Researcher: The target is a KTSC domain-containing protein from Ideonella, with this sequence: MPSPPKPVATLDCQTLDGRTIFVTVAKEGRLYHLSTPGERSHICHPSVSSLDGVRREILLVYRARVVPTI

The starting binder, an 83-residue minibinder, reads: DNKFLSVLFKKKKDKSLKKLIKKARREGNSIIIPWKDGKIELKFEFDRDGRPLGIDYSGEVKDSQRSDFIELVLLLSDFLDKQ

The predicted pose of the binder on its target:
């Protein structure tokens, strides 16, 4: 019985064209789920096993980079 | 365009999946598959090199649908990896 996605982070991201988006990262089993207001939700490729891989998919899918939280 | 998608469905519980793939449409470099009468749409995206980027979806997946939804995502991801 699959568990519902468990939130693990909300990432501040800036798109390459200068917009700010907030990406919620949740995990369901081995799958990372990404959601953000105004965009389609995304399930990362099953081979993604870490937040480094999540950041790569954010860049490729949302055309955005995670902004360090400082 | 449906021919490559249909090859995988021969092997398993595939009549409902075959129906699903028949409803697929191309949008640019993406393939869109409606599910649950279009209330949920799955989108296969590829980078410029043709590599799969996971699966986008829209719509709300109900709790009662989550097991079938996750099985579908894994099945479709496996199909993409074999292309």
């Amino acid at each position: 019985m699959p568990s519902p996605p468990k939130p693990v982070a909300t990432l501040d991201c800036q798109t390459l064209d200068g917009r700010t988006i907030f990406v919620t990262v949740a995990k369901e089993g081995r799958l990372y789920h990404l959601s953000t207001p105004g965009e389609r939700s995304h399930i990362c490729h099953p081979s993604v096993s870490s937040l480094d891989g999540v950041r790569r998919e954010i860049l490729l899918v949302y055309r955005a980079r995670v902004v360090p939280t400082i | 365009d449906n021919k490559f998608l249909s090859v995988l469905f021969k092997k398993k519980k595939d009549k409902s999946l075959k129906k699903l793939i028949k409803k697929a449409r191309r949008e640019g470099n993406s393939i869109i598959i409606p599910w649950k009468d279009g209330k949920i749409e799955l989108k296969f995206e590829f980078d410029r090199d043709g590599r799969p980027l996971g699966i986008d979806y829209s719509g709300e997946v109900k709790d009662s649908q989550r097991s079938d939804f996750i099985e579908l995502v894994l099945l479709l991801s496996d199909f993409l990896d074999k292309q």

Every structure and every outcome discussed here comes out of a structure prediction model; none has been checked by experiment.

Researcher: Take glutamate 45 to arginine first. Glu45 sits in a binder loop and only grazes the target's Val61. Is this swap expected to be affinity-enhancing or affinity-reducing?

Modeller: Expected to be enhancing, so this variant becomes the incumbent. Arg45 now lies against the target's Val61. The likely reason is reach: arginine's longer side chain can cover more of that surface.

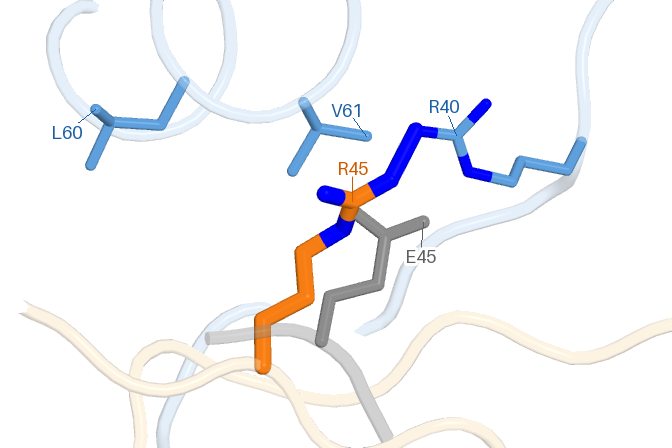
Close-up of glutamate 45 to arginine, with the old side chain gray, the new one orange, and the target's Arg40, Leu60 and Val61 blue. Dashes in these pictures mark polar contacts in a single prediction; the text follows the consensus of the predictions, so the two can differ.

Researcher: Next, arginine 66 to histidine, on the binder's second helix. Arg66 rests on the target's Pro5, forms a salt bridge with its Glu28 and hydrogen-bonds to its His33. After the swap, does the binder bind the target more or less avidly?

Modeller: Less avidly, it seems, and the incumbent stays. The model finds no docked arrangement it trusts, so there are no new contacts to read. Histidine is shorter and mostly uncharged, which probably costs the salt bridge to the target's Glu28.

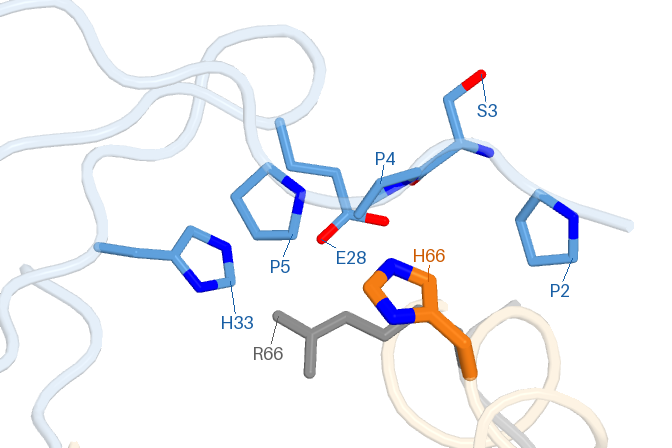
Close-up of arginine 66 to histidine, the variant laid onto the earlier design's pose, near the target's Pro5, Glu28 and His33.

Researcher: Now aspartate 56 to serine, in the binder's fourth strand. Asp56 packs against the target's Arg40 and hydrogen-bonds to its His42. Can this variant out-bind the incumbent?

Modeller: Yes, the prediction is that it can, and it takes over as the incumbent. Ser56 keeps the hydrogen bond to the target's His42 but gives up the packing on Arg40. Elsewhere, the binder's Arg45 gains a salt bridge with the target's Glu57. Losing a negative charge beside an arginine looks unfavorable by itself, so that new salt bridge may be what compensates.

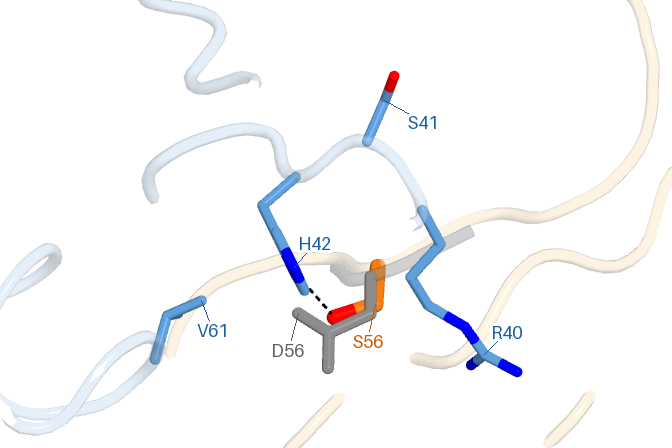
Close-up of aspartate 56 to serine, near the target's Arg40, Ser41, His42 and Val61.

Researcher: What about leucine 53 to serine? Leu53 is in the loop before that strand, in slight contact with the target's His45 and Leu60. Is the swap expected to enhance affinity or reduce it?

Modeller: Expected to be reducing; the incumbent holds. Ser53 makes only glancing contact with the target's His45, Glu57 and Leu60, and the neighboring Pro52 of the binder no longer packs on His45. A small polar side chain probably offers too little greasy surface to the target's Leu60.

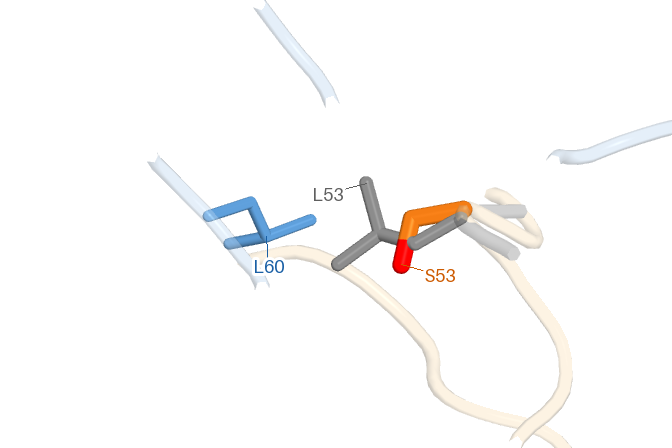
Close-up of leucine 53 to serine, near the target's Leu60.

Researcher: Then leucine 74 to isoleucine, on the second helix. Leu74 packs against the target's Leu31 and Pro46. Does the binder hold the target more or less avidly afterwards?

Modeller: Less avidly, by the prediction, so the incumbent is unchanged. Ile74 still packs on the target's Leu31 but loses Pro46. The binder's Arg45 also loses its salt bridge with the target's Glu57, while the binder's Lys43 no longer crowds the like-charged Arg40. Isoleucine is as greasy as leucine, so its different shape is the likelier problem.

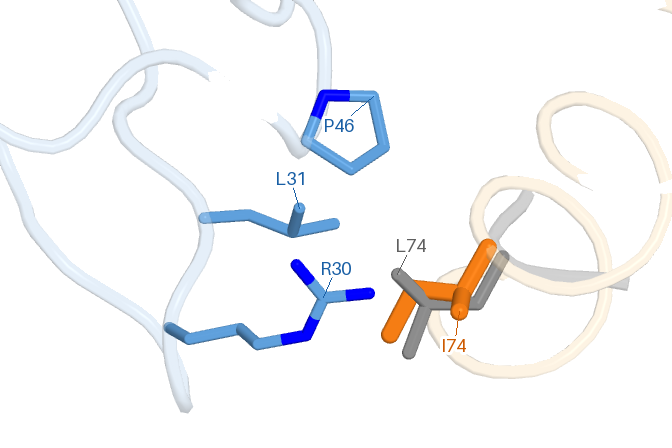
Close-up of leucine 74 to isoleucine, near the target's Arg30, Leu31 and Pro46.

Researcher: Back to position 66, with arginine 66 to asparagine. In the incumbent, Arg66 packs on the target's Pro5 and pairs with its Glu28. Can the asparagine variant out-bind the incumbent?

Modeller: No, it is predicted to fall far short, and the incumbent stays. Again the model gives no docking it trusts. Asparagine is short and neutral, so, like histidine, it probably cannot replace the charge pairing with the target's Glu28.

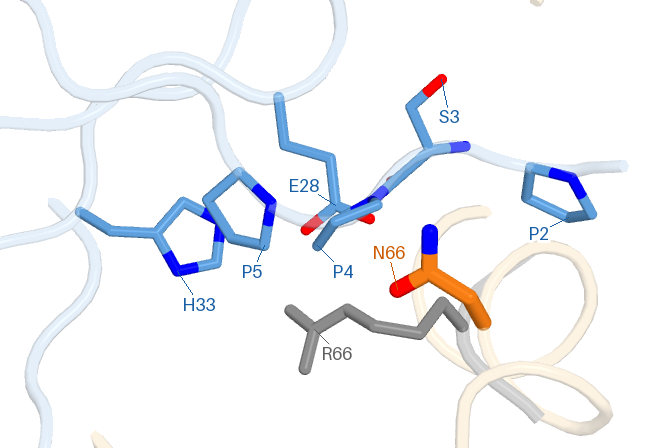
Close-up of arginine 66 to asparagine, the variant laid onto the earlier design's pose, near the target's Pro5, Glu28 and His33.

Researcher: Consider tyrosine 57 to phenylalanine, in the fourth strand. Tyr57 packs on the target's Ser41 and Ile43, and its backbone pairs with that of Ser41. The swap removes only a hydroxyl. Is it expected to be enhancing or reducing?

Modeller: Expected to be strongly reducing; the incumbent remains. No reliable docked structure comes out, so nothing can be said about new contacts. The hydroxyl evidently matters to the prediction, but the incumbent's contacts show no hydrogen bond from it that would explain so large a drop.

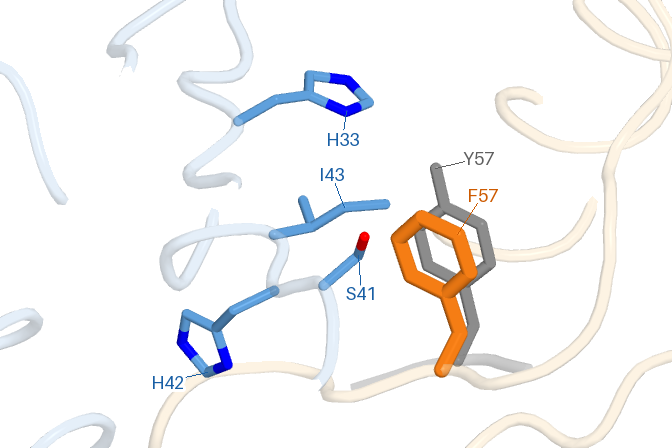
Close-up of tyrosine 57 to phenylalanine, near the target's His33, Ser41, His42 and Ile43.

Researcher: Now serine 67 to phenylalanine, on the second helix, where Ser67 sits against the target's Pro2. With the larger side chain, is binding more or less avid?

Modeller: Much less avid, as predicted, and the incumbent is kept. The model cannot place this variant on the target with any certainty. The ring is far bulkier than serine's side chain, and there is probably no room for it beside the target's Pro2.

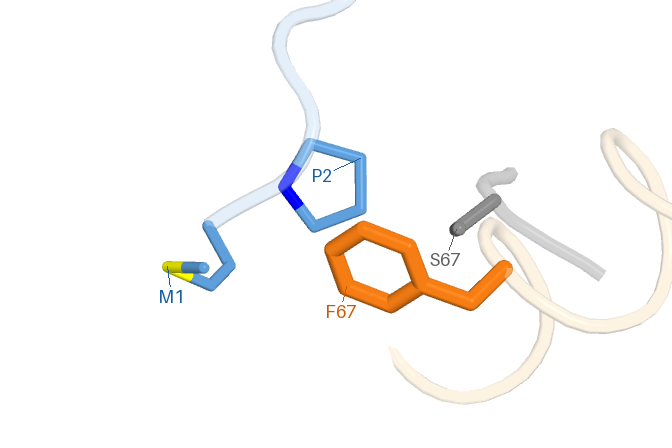
Close-up of serine 67 to phenylalanine, the variant laid onto the earlier design's pose, near the target's Met1 and Pro2.

Researcher: Position 45 again, this time arginine 45 to tyrosine. The incumbent's Arg45 forms a salt bridge with the target's Glu57. Can the tyrosine variant out-bind the incumbent?

Modeller: No, the prediction has it falling short, so Arg45 stays. Tyr45 lightly touches the target's Arg40 and His42, and the backbone of the binder's Gly54 picks up a hydrogen bond to Glu57. Tyrosine has no positive charge to offer Glu57, which is the probable weakness.

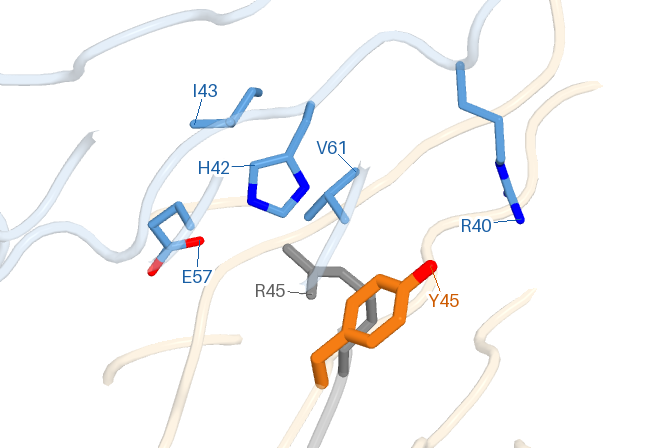
Close-up of arginine 45 to tyrosine, near the target's Arg40, His42, Ile43, Glu57 and Val61.

Researcher: And leucine 74 to methionine? Leu74 still packs on the target's Leu31 and Pro46. Is the swap expected to be affinity-enhancing or affinity-reducing?

Modeller: Expected to be reducing; the incumbent stands. Met74 keeps both contacts, and the binder's Arg66 even gains a hydrogen bond to the target's His33, while Arg45 loses its salt bridge with Glu57. Those changes pull in different directions and don't clearly explain the result.

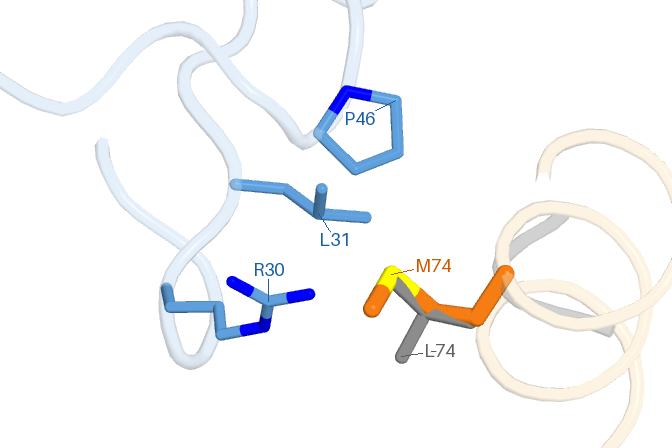
Close-up of leucine 74 to methionine, near the target's Arg30, Leu31 and Pro46.

Researcher: Return to the loop with leucine 53 to isoleucine. Leu53 has only light contact with the target's His45 and Leu60. Does the binder then bind more or less avidly?

Modeller: More avidly, it seems from the prediction, and this is the new incumbent. Ile53 packs on the target's Glu57 and Leu60, and its backbone hydrogen-bonds to His42, as does that of the binder's Ser56. Arg45 trades its salt bridge with Glu57 for packing on Val61. Isoleucine stays greasy, unlike serine, and its branched shape seems to suit this spot better than leucine's.

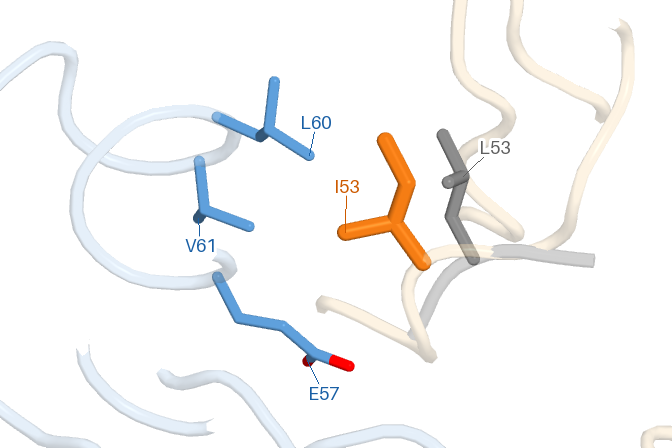
Close-up of leucine 53 to isoleucine, near the target's Glu57, Leu60 and Val61.

Researcher: Next is lysine 43 to leucine, in the binder's third strand. Lys43 sits close to the target's Arg40, positive beside positive. Can this variant out-bind the incumbent?

Modeller: Yes, by the prediction, and it becomes the incumbent. Leu43 packs on the target's Arg40, and the binder's Tyr57 now packs on and hydrogen-bonds to His33. In exchange, the backbones of the binder's Ile55 and Ser56 lose hydrogen bonds to His42. Relief from the charge repulsion is the likely gain.

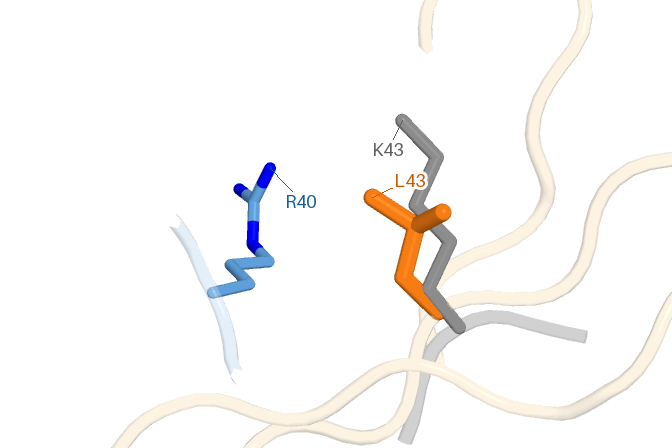
Close-up of lysine 43 to leucine, near the target's Arg40.

Researcher: Try aspartate 63 to leucine, on the second helix. Asp63 has no steady contact with the target. Is the swap expected to be enhancing or reducing?

Modeller: Expected to be neither, so the incumbent is retained. Leu63 just brushes the target's Pro2 and Pro4, probably too lightly to matter.

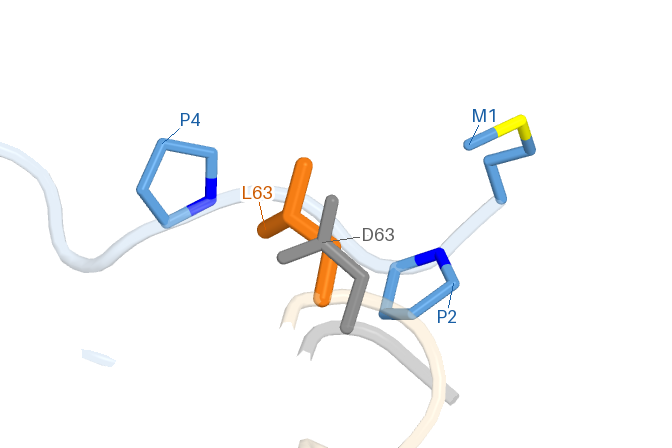
Close-up of aspartate 63 to leucine, near the target's Met1, Pro2 and Pro4.

Researcher: At the very start of the chain, aspartate 1 to serine. Asp1 has no steady contact with the target either. Is binding more or less avid after it?

Modeller: More avid, according to the prediction, and the variant becomes the incumbent. Yet Ser1 has no steady contact with the target, and no other contact changes, so the interface offers no explanation.

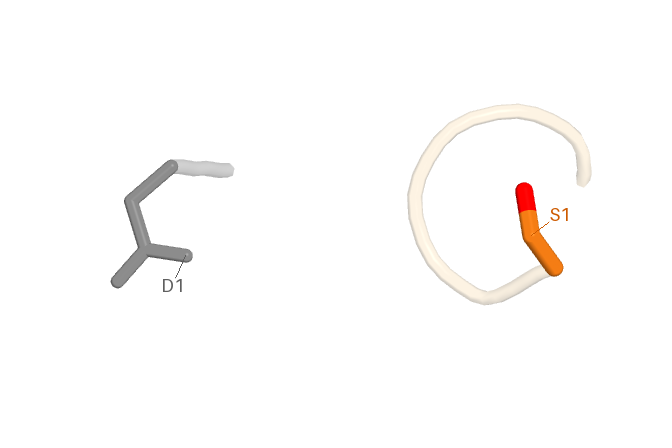
Close-up of aspartate 1 to serine, the old binder laid onto the new pose, with no target residue close enough to be drawn.

Researcher: Now serine 58 to glutamate, in the fourth strand. Ser58 packs against the target's Arg40. Can the glutamate variant out-bind the incumbent?

Modeller: No, it is predicted to tie, and the incumbent stays. Glu58 keeps the packing and adds a salt bridge with the target's Arg40. The cost of stripping water from both charges may cancel what the pairing gives.

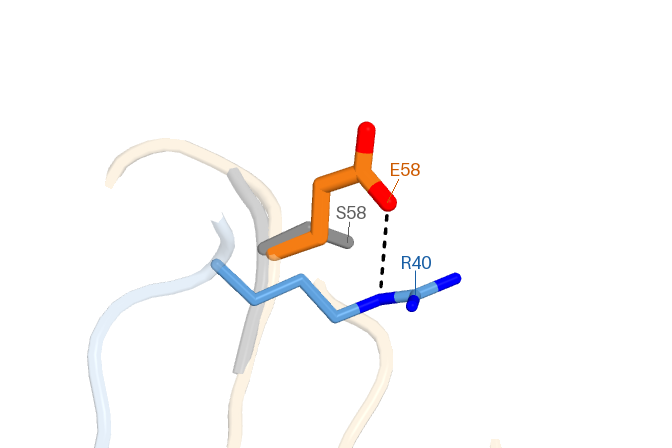
Close-up of serine 58 to glutamate, near the target's Arg40.

Researcher: Take isoleucine 55 to aspartate, in the same strand. The backbone of Ile55 pairs with that of the target's Ile43. Is this swap expected to enhance affinity or reduce it?

Modeller: Expected to be reducing, and heavily; the incumbent holds. The model reaches no dependable docking. A charged side chain probably sits badly where a greasy one was, next to the strand pairing.

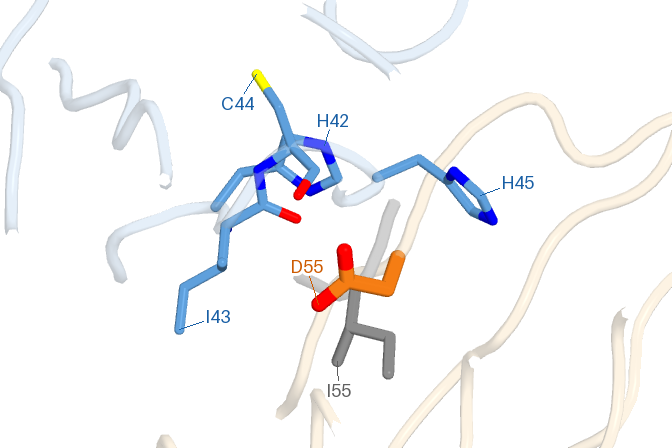
Close-up of isoleucine 55 to aspartate, near the target's His42, Ile43, Cys44 and His45.

Researcher: And isoleucine 21 to valine, on the binder's first helix, away from the target. Ile21 makes no steady contact with it. More avid binding, or less?

Modeller: Less avid, it seems from the prediction, so the incumbent is unchanged. Val21 doesn't touch the target either, but contacts shift elsewhere. The binder's Arg45 comes close to the like-charged Arg40, and Gly54 loses its backbone hydrogen bond to the target's Glu57, though Ile53 and Ser56 gain backbone hydrogen bonds to His45 and His42. Valine is slightly smaller, which may loosen the binder's own packing.

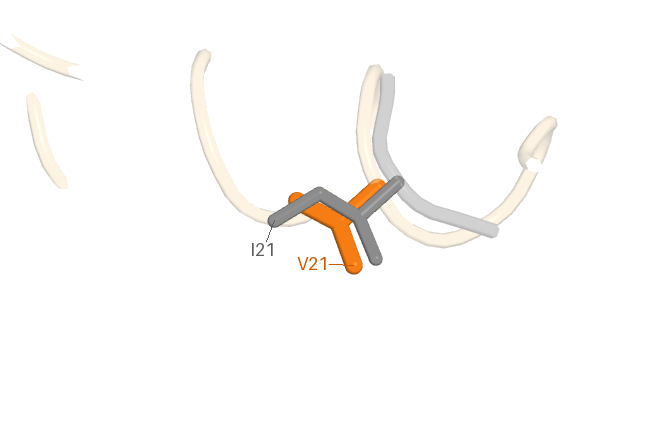
Close-up of isoleucine 21 to valine, with no target residue close enough to be drawn.

Researcher: Which design ends up best overall?

Modeller: The one carrying Ser1, Leu43, Arg45, Ile53 and Ser56, predicted to bind far better than the start. Its sequence is: SNKFLSVLFKKKKDKSLKKLIKKARREGNSIIIPWKDGKIELLFRFDRDGRPIGISYSGEVKDSQRSDFIELVLLLSDFLDKQ

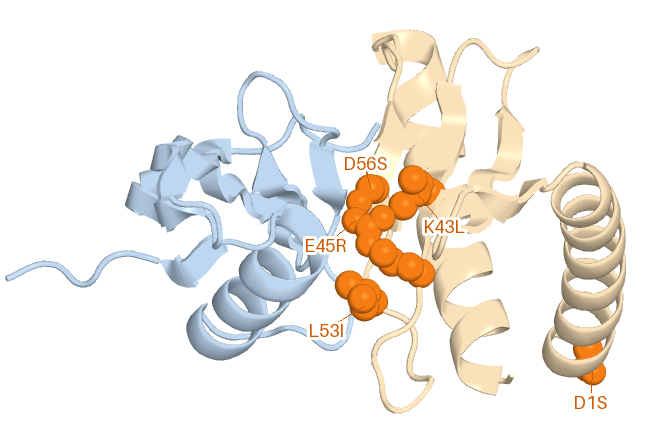
The whole final complex, target pale blue and binder pale orange, with the side chains that differ from the start as orange spheres.

Researcher: So what does this target want from a binder?

Modeller: The predictions favor a strand that pairs with the target's Ser41 and Ile43, carrying a greasy residue at 55, not an aspartate, and a tyrosine at 57 with its hydroxyl intact. Beside the target's Arg40, they favor leucine over lysine at 43, while an added negative charge at 58 brings nothing. At 53, a branched greasy side chain over Leu60 and Glu57 does best, and serine does poorly.

On the second helix, position 66 wants arginine for the target's Glu28; the shorter histidine and asparagine both fail in the model. Position 67 should stay small near Pro2, and 74 prefers leucine against Leu31. Phe69, Ile70 and Val73 also line this face, but no swap probes them.

Some lessons are looser. Arginine is favored at 45 over glutamate and tyrosine, though its contacts keep shifting and none is steady in the final design. Serine at 56 helps without a full explanation, and serine at 1 with none. Position 21 is a reminder that residues far from the target can matter too.